# Side-chain swaps in a minibinder for a Streptomyces recombinase domain protein

The target is a resolvase/invertase-type recombinase catalytic domain-containing protein from Streptomyces.

Target sequence: MPTTPPLAFVYDRCATRSHAMLELRLAGCRAYAERQGWEVAGWWVDFGDAALGGERPELGALIGMLGRQVVVRRAFCLVHHWNRFAHDAEGRLTLQRRVAEAGGYSVTTFGESDGSDERAGYARVPTAQAGRQPLG

Starting binder: MKEARRILRKLLEKPEKVTQEALKEPMRGAKIIRVFAHLADGGKIRIRFLSENRELAQTVVSAEQAAKIIAQLEKL

Predicted structure:
């Protein structure tokens, strides 16, 4: 049975008026999805106050669409780095859990995954080690 | 679905570069510096037009309509 490629739902946030780092992070996400053979479902980006608060309307929309797509295709929420969810571990794990509850998996461009029950920390999936610096 | 995927891929290549001409004259009070798109229900595409940190407009269109929007943006 031929497999349809997994979908990548790209998420980012940007609280500043300068989008240079956002552009680099999104380019990195695209390149990563291409290397994995994933099809990008689109870009969801929270800007300004929405990027700083607990309400992430674009992330919420991403999770809703991802949840509808997982019934027919494997789906990943792809971020450049875990700090795109939150800078603190609790906030990060909370948002990773929301993605998992919808049926998807969160992944960074460093190949890290929130996968199974062991994703409380920075679980490592082998990728090029030299590329582990977050952008922004 | 295949057409929507291709359009989304093309928009993702240059999500940060769109000129105001693509959104017509009435929005001249703000510069559009970024366009984002993603899959929406029914195989449609949601397109967001932003000025810095403010969304100026959004639309949900068919893949055919989105292709026309992309073509206009590429002429700018």
């Amino acid at each position: 049975m031929p497999t349809t490629p997994p979908l990548a739902f790209v998420y980012d946030r940007c609280a500043t008026r300068s989008h240079a780092m956002l552009e680099l992070r999104l380019a990195g996400c695209r390149a990563y999805a291409e290397r994995q053979g994933w099809e990008v479902a689109g870009w969801w980006v929270d800007f300004g106050d929405a990027a700083l608060g607990g309400e992430r309307p674009e992330l919420g929309a991403l999770i809703g669409m991802l949840g509808r797509q997982v019934v027919v295709r494997r789906a990943f929420c792809l971020v450049h780095h875990w700090n795109r969810f939150a800078h603190d571990a609790e906030g990060r794990l909370t948002l990773q859990r929301r993605v998992a509850e919808a049926g998807g998996y969160s992944v960074t461009t460093f190949g890290e995954s929130d996968g199974s029950d062991e994703r409380a920390g920075y679980a490592r999936v082998p990728t090029a080690q030299a590329g582990r610096q977050p952008l922004g | 679905m295949k057409e929507a995927r291709r359009i989304l891929r093309k928009l993702l290549e240059k999500p940060e570069k769109v000129t105001q001409e693509a959104l017509k004259e009435p929005m001249r009070g703000a510069k559009i510096i970024r366009v984002f798109a993603h899959l929406a229900d029914g195989g449609k595409i949601r397109i967001r037009f932003l000025s810095e940190n403010r969304e100026l407009a959004q639309t949900v269109v068919s893949a055919e309509q989105a292709a026309k929007i992309i073509a206009q943006l590429e002429k700018l």

All structures and binding effects here are computed predictions, not measurements.

## R48Y

Problem: Quick check on binder swap R48Y: gain, loss, or wash?

Solution: A predicted loss. On the binder's second strand, R48 salt-bridges target E58 and hydrogen-bonds to the backbone of target V45. Tyrosine lacks the charge, which may explain why this variant has no reliable placement. The start remains the baseline, the best design so far, on which each variant is built.

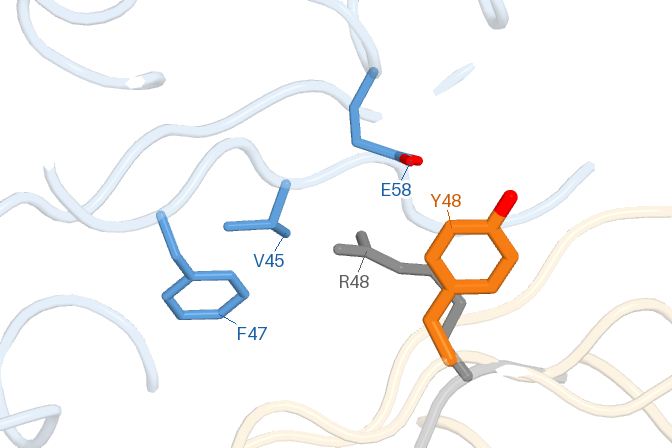
R48Y overlaid on the earlier pose, with the old side chain gray, the new one orange, and target V45, F47 and E58 blue. Only one of the repeated predictions is pictured each time, with dashes for its possible hydrogen bonds; the description keeps to bonds found in a majority of the models.

## D41N and R48V

Problem: Tell me what D41N with R48V does to predicted affinity.

Solution: It lowers it. Neutral replacements cannot keep the salt bridges from first-strand D41 to target R68 and from R48 to target E58. The binding mode becomes uncertain, and either swap could be responsible.

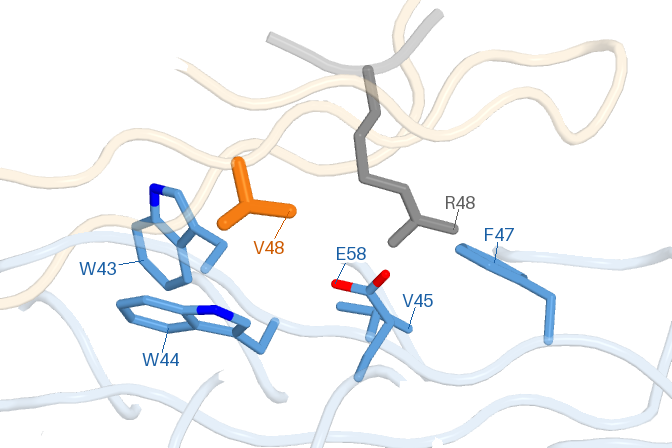
R48V overlaid on the earlier pose, near target V45 and E58.

## R5N

Problem: Does R5N show enhanced predicted affinity over the baseline?

Solution: No, diminished. R5, in the binder's first helix, has no lasting target contact, yet the variant docks unreliably. The contacts do not explain this.

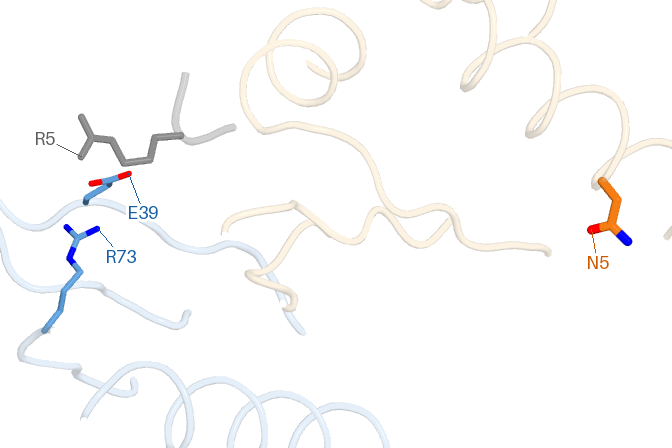
R5N overlaid on the earlier pose, with target E39 and R73.

## R34F

Problem: Is R34F a gain, a loss, or a wash?

Solution: A predicted gain, and the new baseline. On the first strand, R34 hydrogen-bonds to target H19 and salt-bridges target E23. Phenylalanine instead nestles against target H19, L22, E23 and F47. Covering this partly nonpolar patch apparently outweighs losing those polar links and binder E52's bridge to target R17.

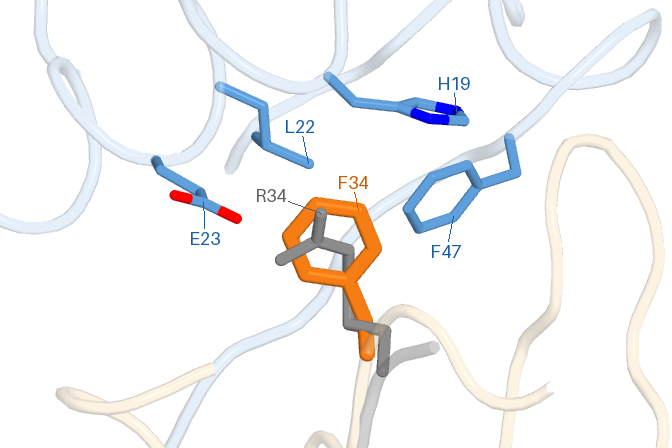
R34F among target H19, L22, E23 and F47.

## F34Y and A37V

Problem: What do F34Y and A37V do to modelled affinity?

Solution: They lower it. Tyrosine hydrogen-bonds to target E23 but leaves target L22 and F47. Along the same strand, V37 only grazes the surface, losing alanine's backbone hydrogen bond with target W43. The binder shifts, and the swaps' effects cannot be separated.

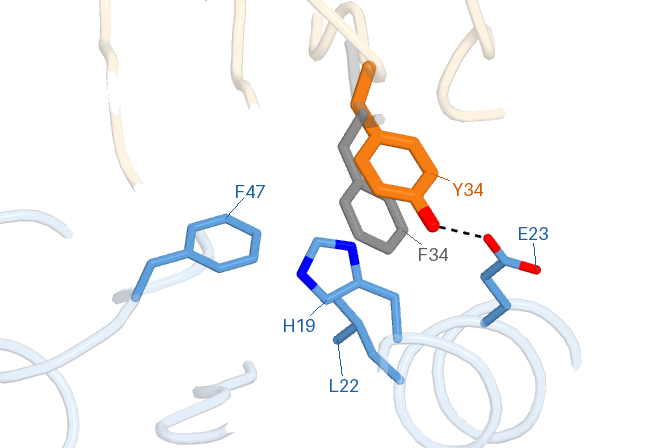
F34Y with target H19, L22, E23 and F47.

## D41Y

Problem: Is D41Y expected to bind more tightly than the baseline?

Solution: No, far more weakly. No convincing complex emerges, plausibly because a bulky, neutral ring cannot replace aspartate's charge pairing with target R68.

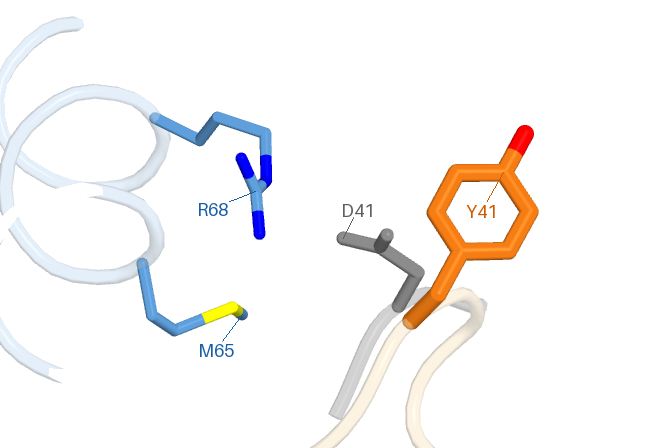
D41Y overlaid on the earlier pose, near target M65 and R68.

## H38N

Problem: Quick check on H38N: gain, loss, or wash?

Solution: A computed gain, carried forward. First-strand H38 lies against target G42 and W44, hydrogen-bonding to the latter. Asparagine keeps that packing, adds target W43 and hydrogen-bonds to its backbone instead. The binder shifts, and its A37 loses the backbone bond to that residue. A compact amide seems to suit this strand edge.

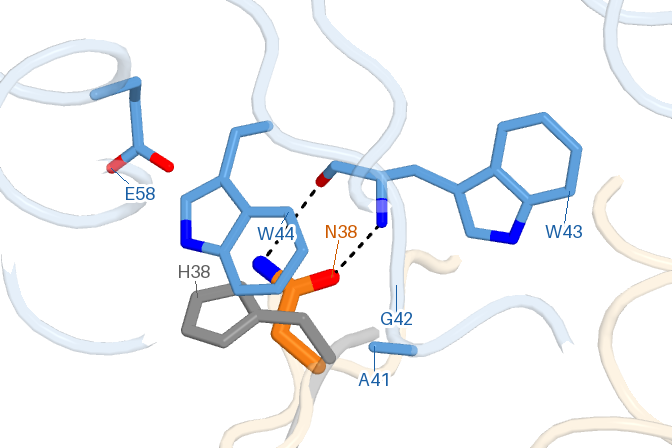
H38N beside target G42, W43 and W44.

## F34H and L50Y

Problem: Tell me what F34H with L50Y does to predicted affinity.

Solution: It lowers it sharply. Histidine hydrogen-bonds to target E23 but gives up target L22 and F47, as tyrosine did there. Second-strand position 50 still touches target F47. Lost nonpolar packing at 34 is a plausible cause, though neither swap is isolated.

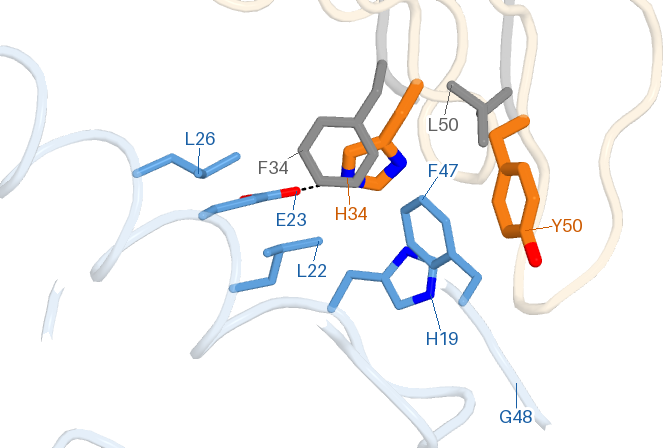
F34H and L50Y with target H19, L22, E23 and F47.

## I32E

Problem: Does I32E improve on the baseline's modelled affinity?

Solution: No, it falls. Neither side chain at this loop position consistently reaches the target. The binder shifts, regaining A37's backbone bond with target W43 while losing N38's packing there, but the cause of the decline is unclear.

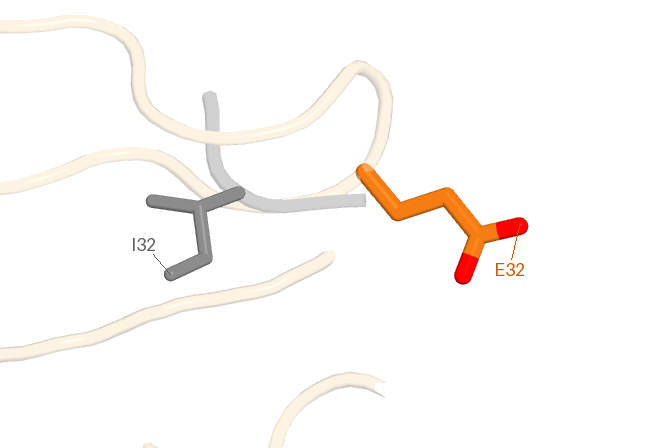
I32E, with no target residue close enough to draw.

## A40E and L50I

Problem: A40E with L50I: gain, loss, or wash?

Solution: A predicted gain, and both join the baseline. Before and after, first-strand position 40 only brushes target M65, and position 50 rests on target F47. Binder N53 adds contact with target T16, but nothing clearly explains the gain or credits either swap.

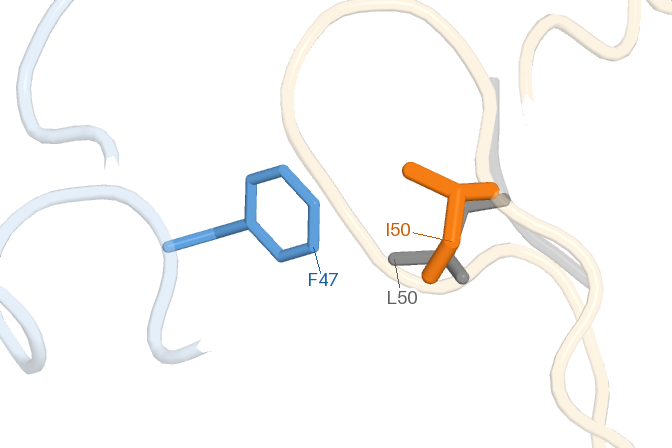
L50I beside target F47.

## N38I and E40W

Problem: What do N38I and E40W do to computed affinity?

Solution: They lower it greatly. Tryptophan adds packing against target W44 and M65, while binder L39 loses the latter contact. Isoleucine still touches target W43 and W44 but cannot supply asparagine's hydrogen bond. Extra nonpolar bulk apparently fails to compensate.

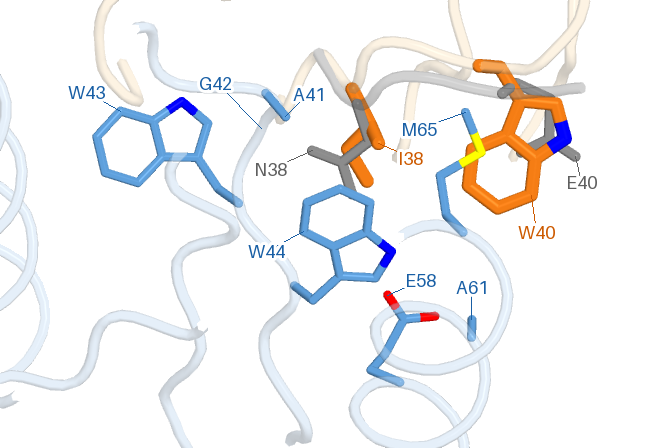
N38I and E40W with target W43, W44 and M65.

## R48E

Problem: Does R48E show enhanced predicted affinity?

Solution: No, greatly diminished, with no dependable binding mode. The swap turns target E58's positive partner into a negative neighbour, so repulsion probably replaces attraction.

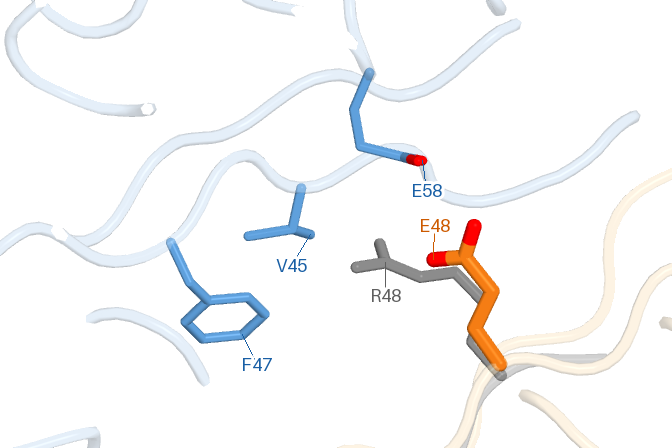
R48E with target V45, F47 and E58.

## N38Y

Problem: Is N38Y a gain, a loss, or a wash?

Solution: A large predicted loss. The binder's placement becomes uncertain. Tyrosine is probably too long to reproduce asparagine's hydrogen bond to the backbone of target W43.

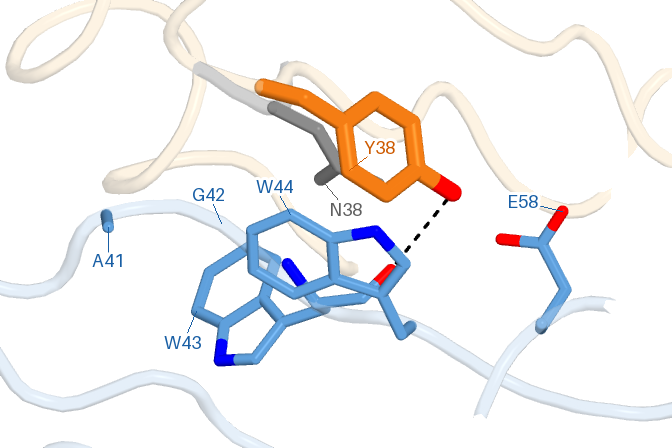
N38Y near target G42, W43 and W44.

## N38E

Problem: Tell me what N38E does to modelled affinity.

Solution: It lowers it steeply, leaving the complex poorly defined. Polarity alone seems insufficient: asparagine can donate a hydrogen bond to the target backbone, whereas charged glutamate cannot and may also repel target E58.

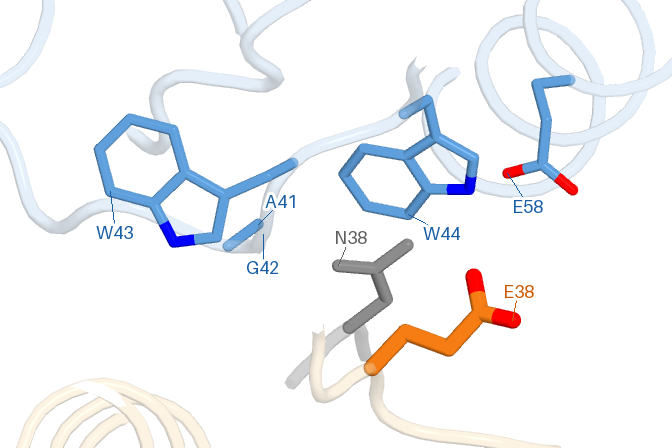
N38E overlaid on the earlier pose, near target W43, W44 and E58.

## N38W

Problem: Is N38W expected to bind more tightly than the baseline?

Solution: No, far more weakly, and without a trustworthy fit. Tryptophan can donate a hydrogen bond, but its rings probably crowd the space asparagine fills against target G42, W43 and W44.

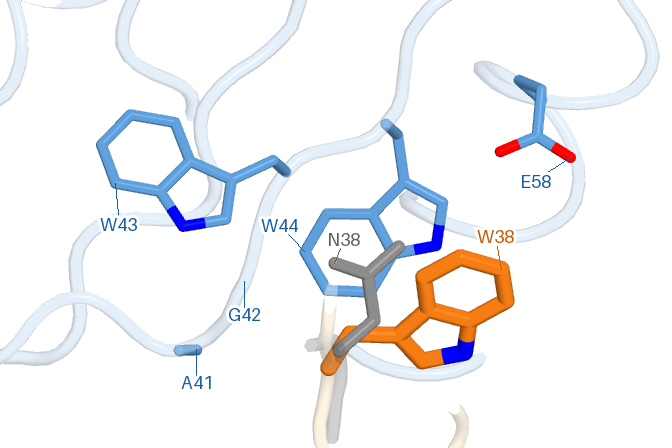
N38W with target G42, W43 and W44.

## P26A and I32E

Problem: Quick check on P26A with I32E: gain, loss, or wash?

Solution: A computed gain, and both are kept. Unlike isoleucine, E32 now lies against target R17 and H19 and salt-bridges the arginine. Position 26, in the binder's second helix, makes no lasting target contact either way. Since I32E alone hurt earlier, removing proline may help the loop reach, though the baseline has also acquired A40E and L50I.

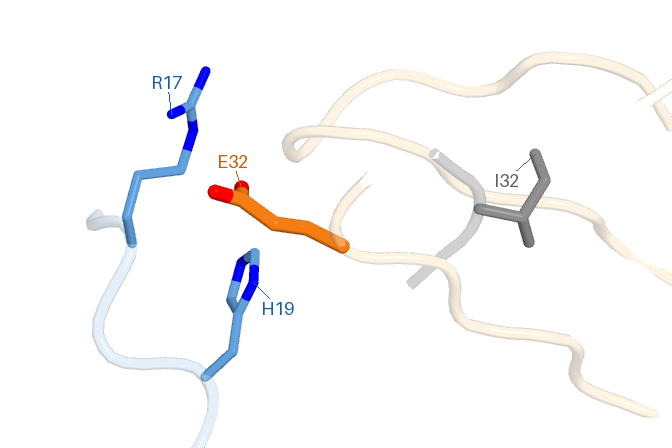
I32E near target R17 and H19, with the old binder overlaid on the new pose.

## L39M and R48Y

Problem: What do L39M and R48Y do to predicted affinity?

Solution: They leave it about unchanged, so the baseline stands. On the first strand, methionine keeps leucine's backbone bond with target A41 and packing against target M65 and Q69, and also reaches target L7. Y48 touches target E58 without arginine's polar links. Added packing may offset that loss, or this baseline may simply tolerate R48Y better.

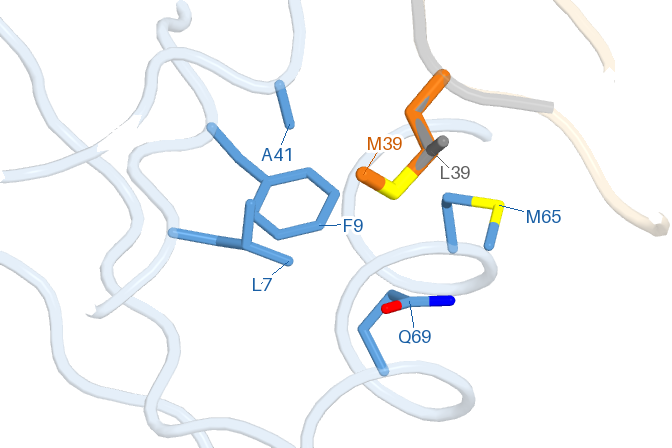
L39M among target L7, A41, M65 and Q69.

## E32Q and I50V

Problem: Does E32Q with I50V enhance modelled affinity?

Solution: No, it is comparable, and neither is kept. Glutamine retains target H19 but loses target R17, while valine still meets target F47. The loop's salt bridge from position 32 thus appears dispensable in this pairing.

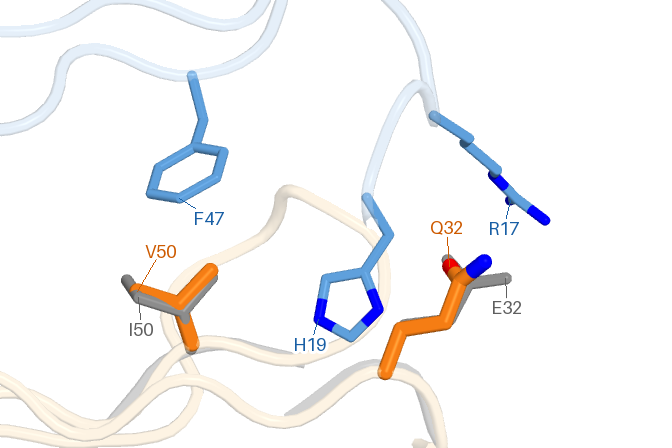
E32Q and I50V with target R17, H19 and F47.

## N38L and D41N

Problem: N38L with D41N: gain, loss, or wash?

Solution: A large predicted loss, with no credible docking. Leucine's side chain cannot hydrogen-bond to target W43, and N41 cannot salt-bridge target R68. Either or both may matter.

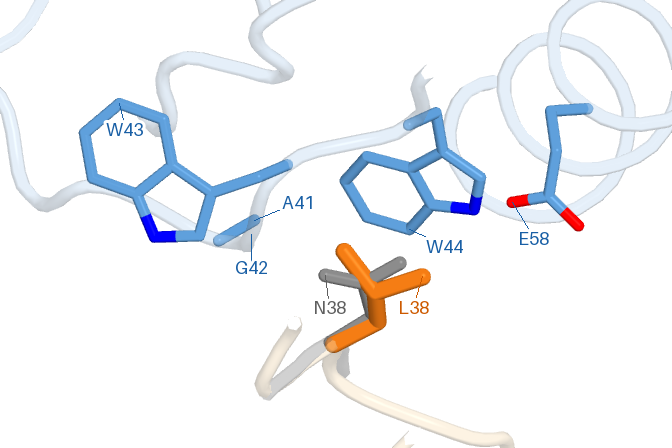
N38L overlaid on the earlier pose, near target G42, W43 and W44.

## What the target wants

The best design combines P26A, I32E, R34F, H38N, A40E and L50I. It is predicted to bind far better than the start, through a confidently modelled interface.

Final binder: MKEARRILRKLLEKPEKVTQEALKEAMRGAKEIFVFANLEDGGKIRIRFISENRELAQTVVSAEQAAKIIAQLEKL

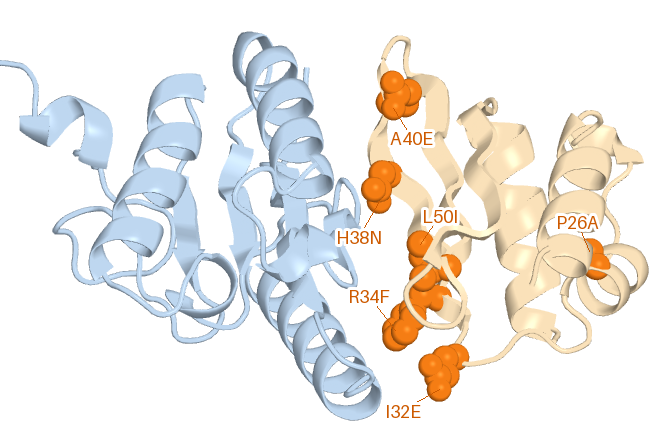
The final complex, with the target pale blue, the binder pale orange and side chains that differ from the start as orange spheres.

The predictions favor a first strand that combines nonpolar packing with backbone recognition. Binder F34 and F36 cover the patch around target L22, L26, V45 and F47, helped by a branched aliphatic residue at 50. A small amide at 38 bonds to the backbone of target W43, while L39 pairs with target A41 and leans on target M65 and Q69.

Around this core, the models favor complementary charges: aspartate at 41 for target R68, and arginines at 46 and 48 for target E58. In the binder's loops, E32 and E52 meet target R17, although the value of E32 depends on context, and N53 hydrogen-bonds to target T16 and H19.

The predictions argue against bulky or acidic residues at 38, an acid at 48 and tyrosine at 41. Less directly, paired swaps also warn against aliphatic residues at 38 and more polar rings at 34.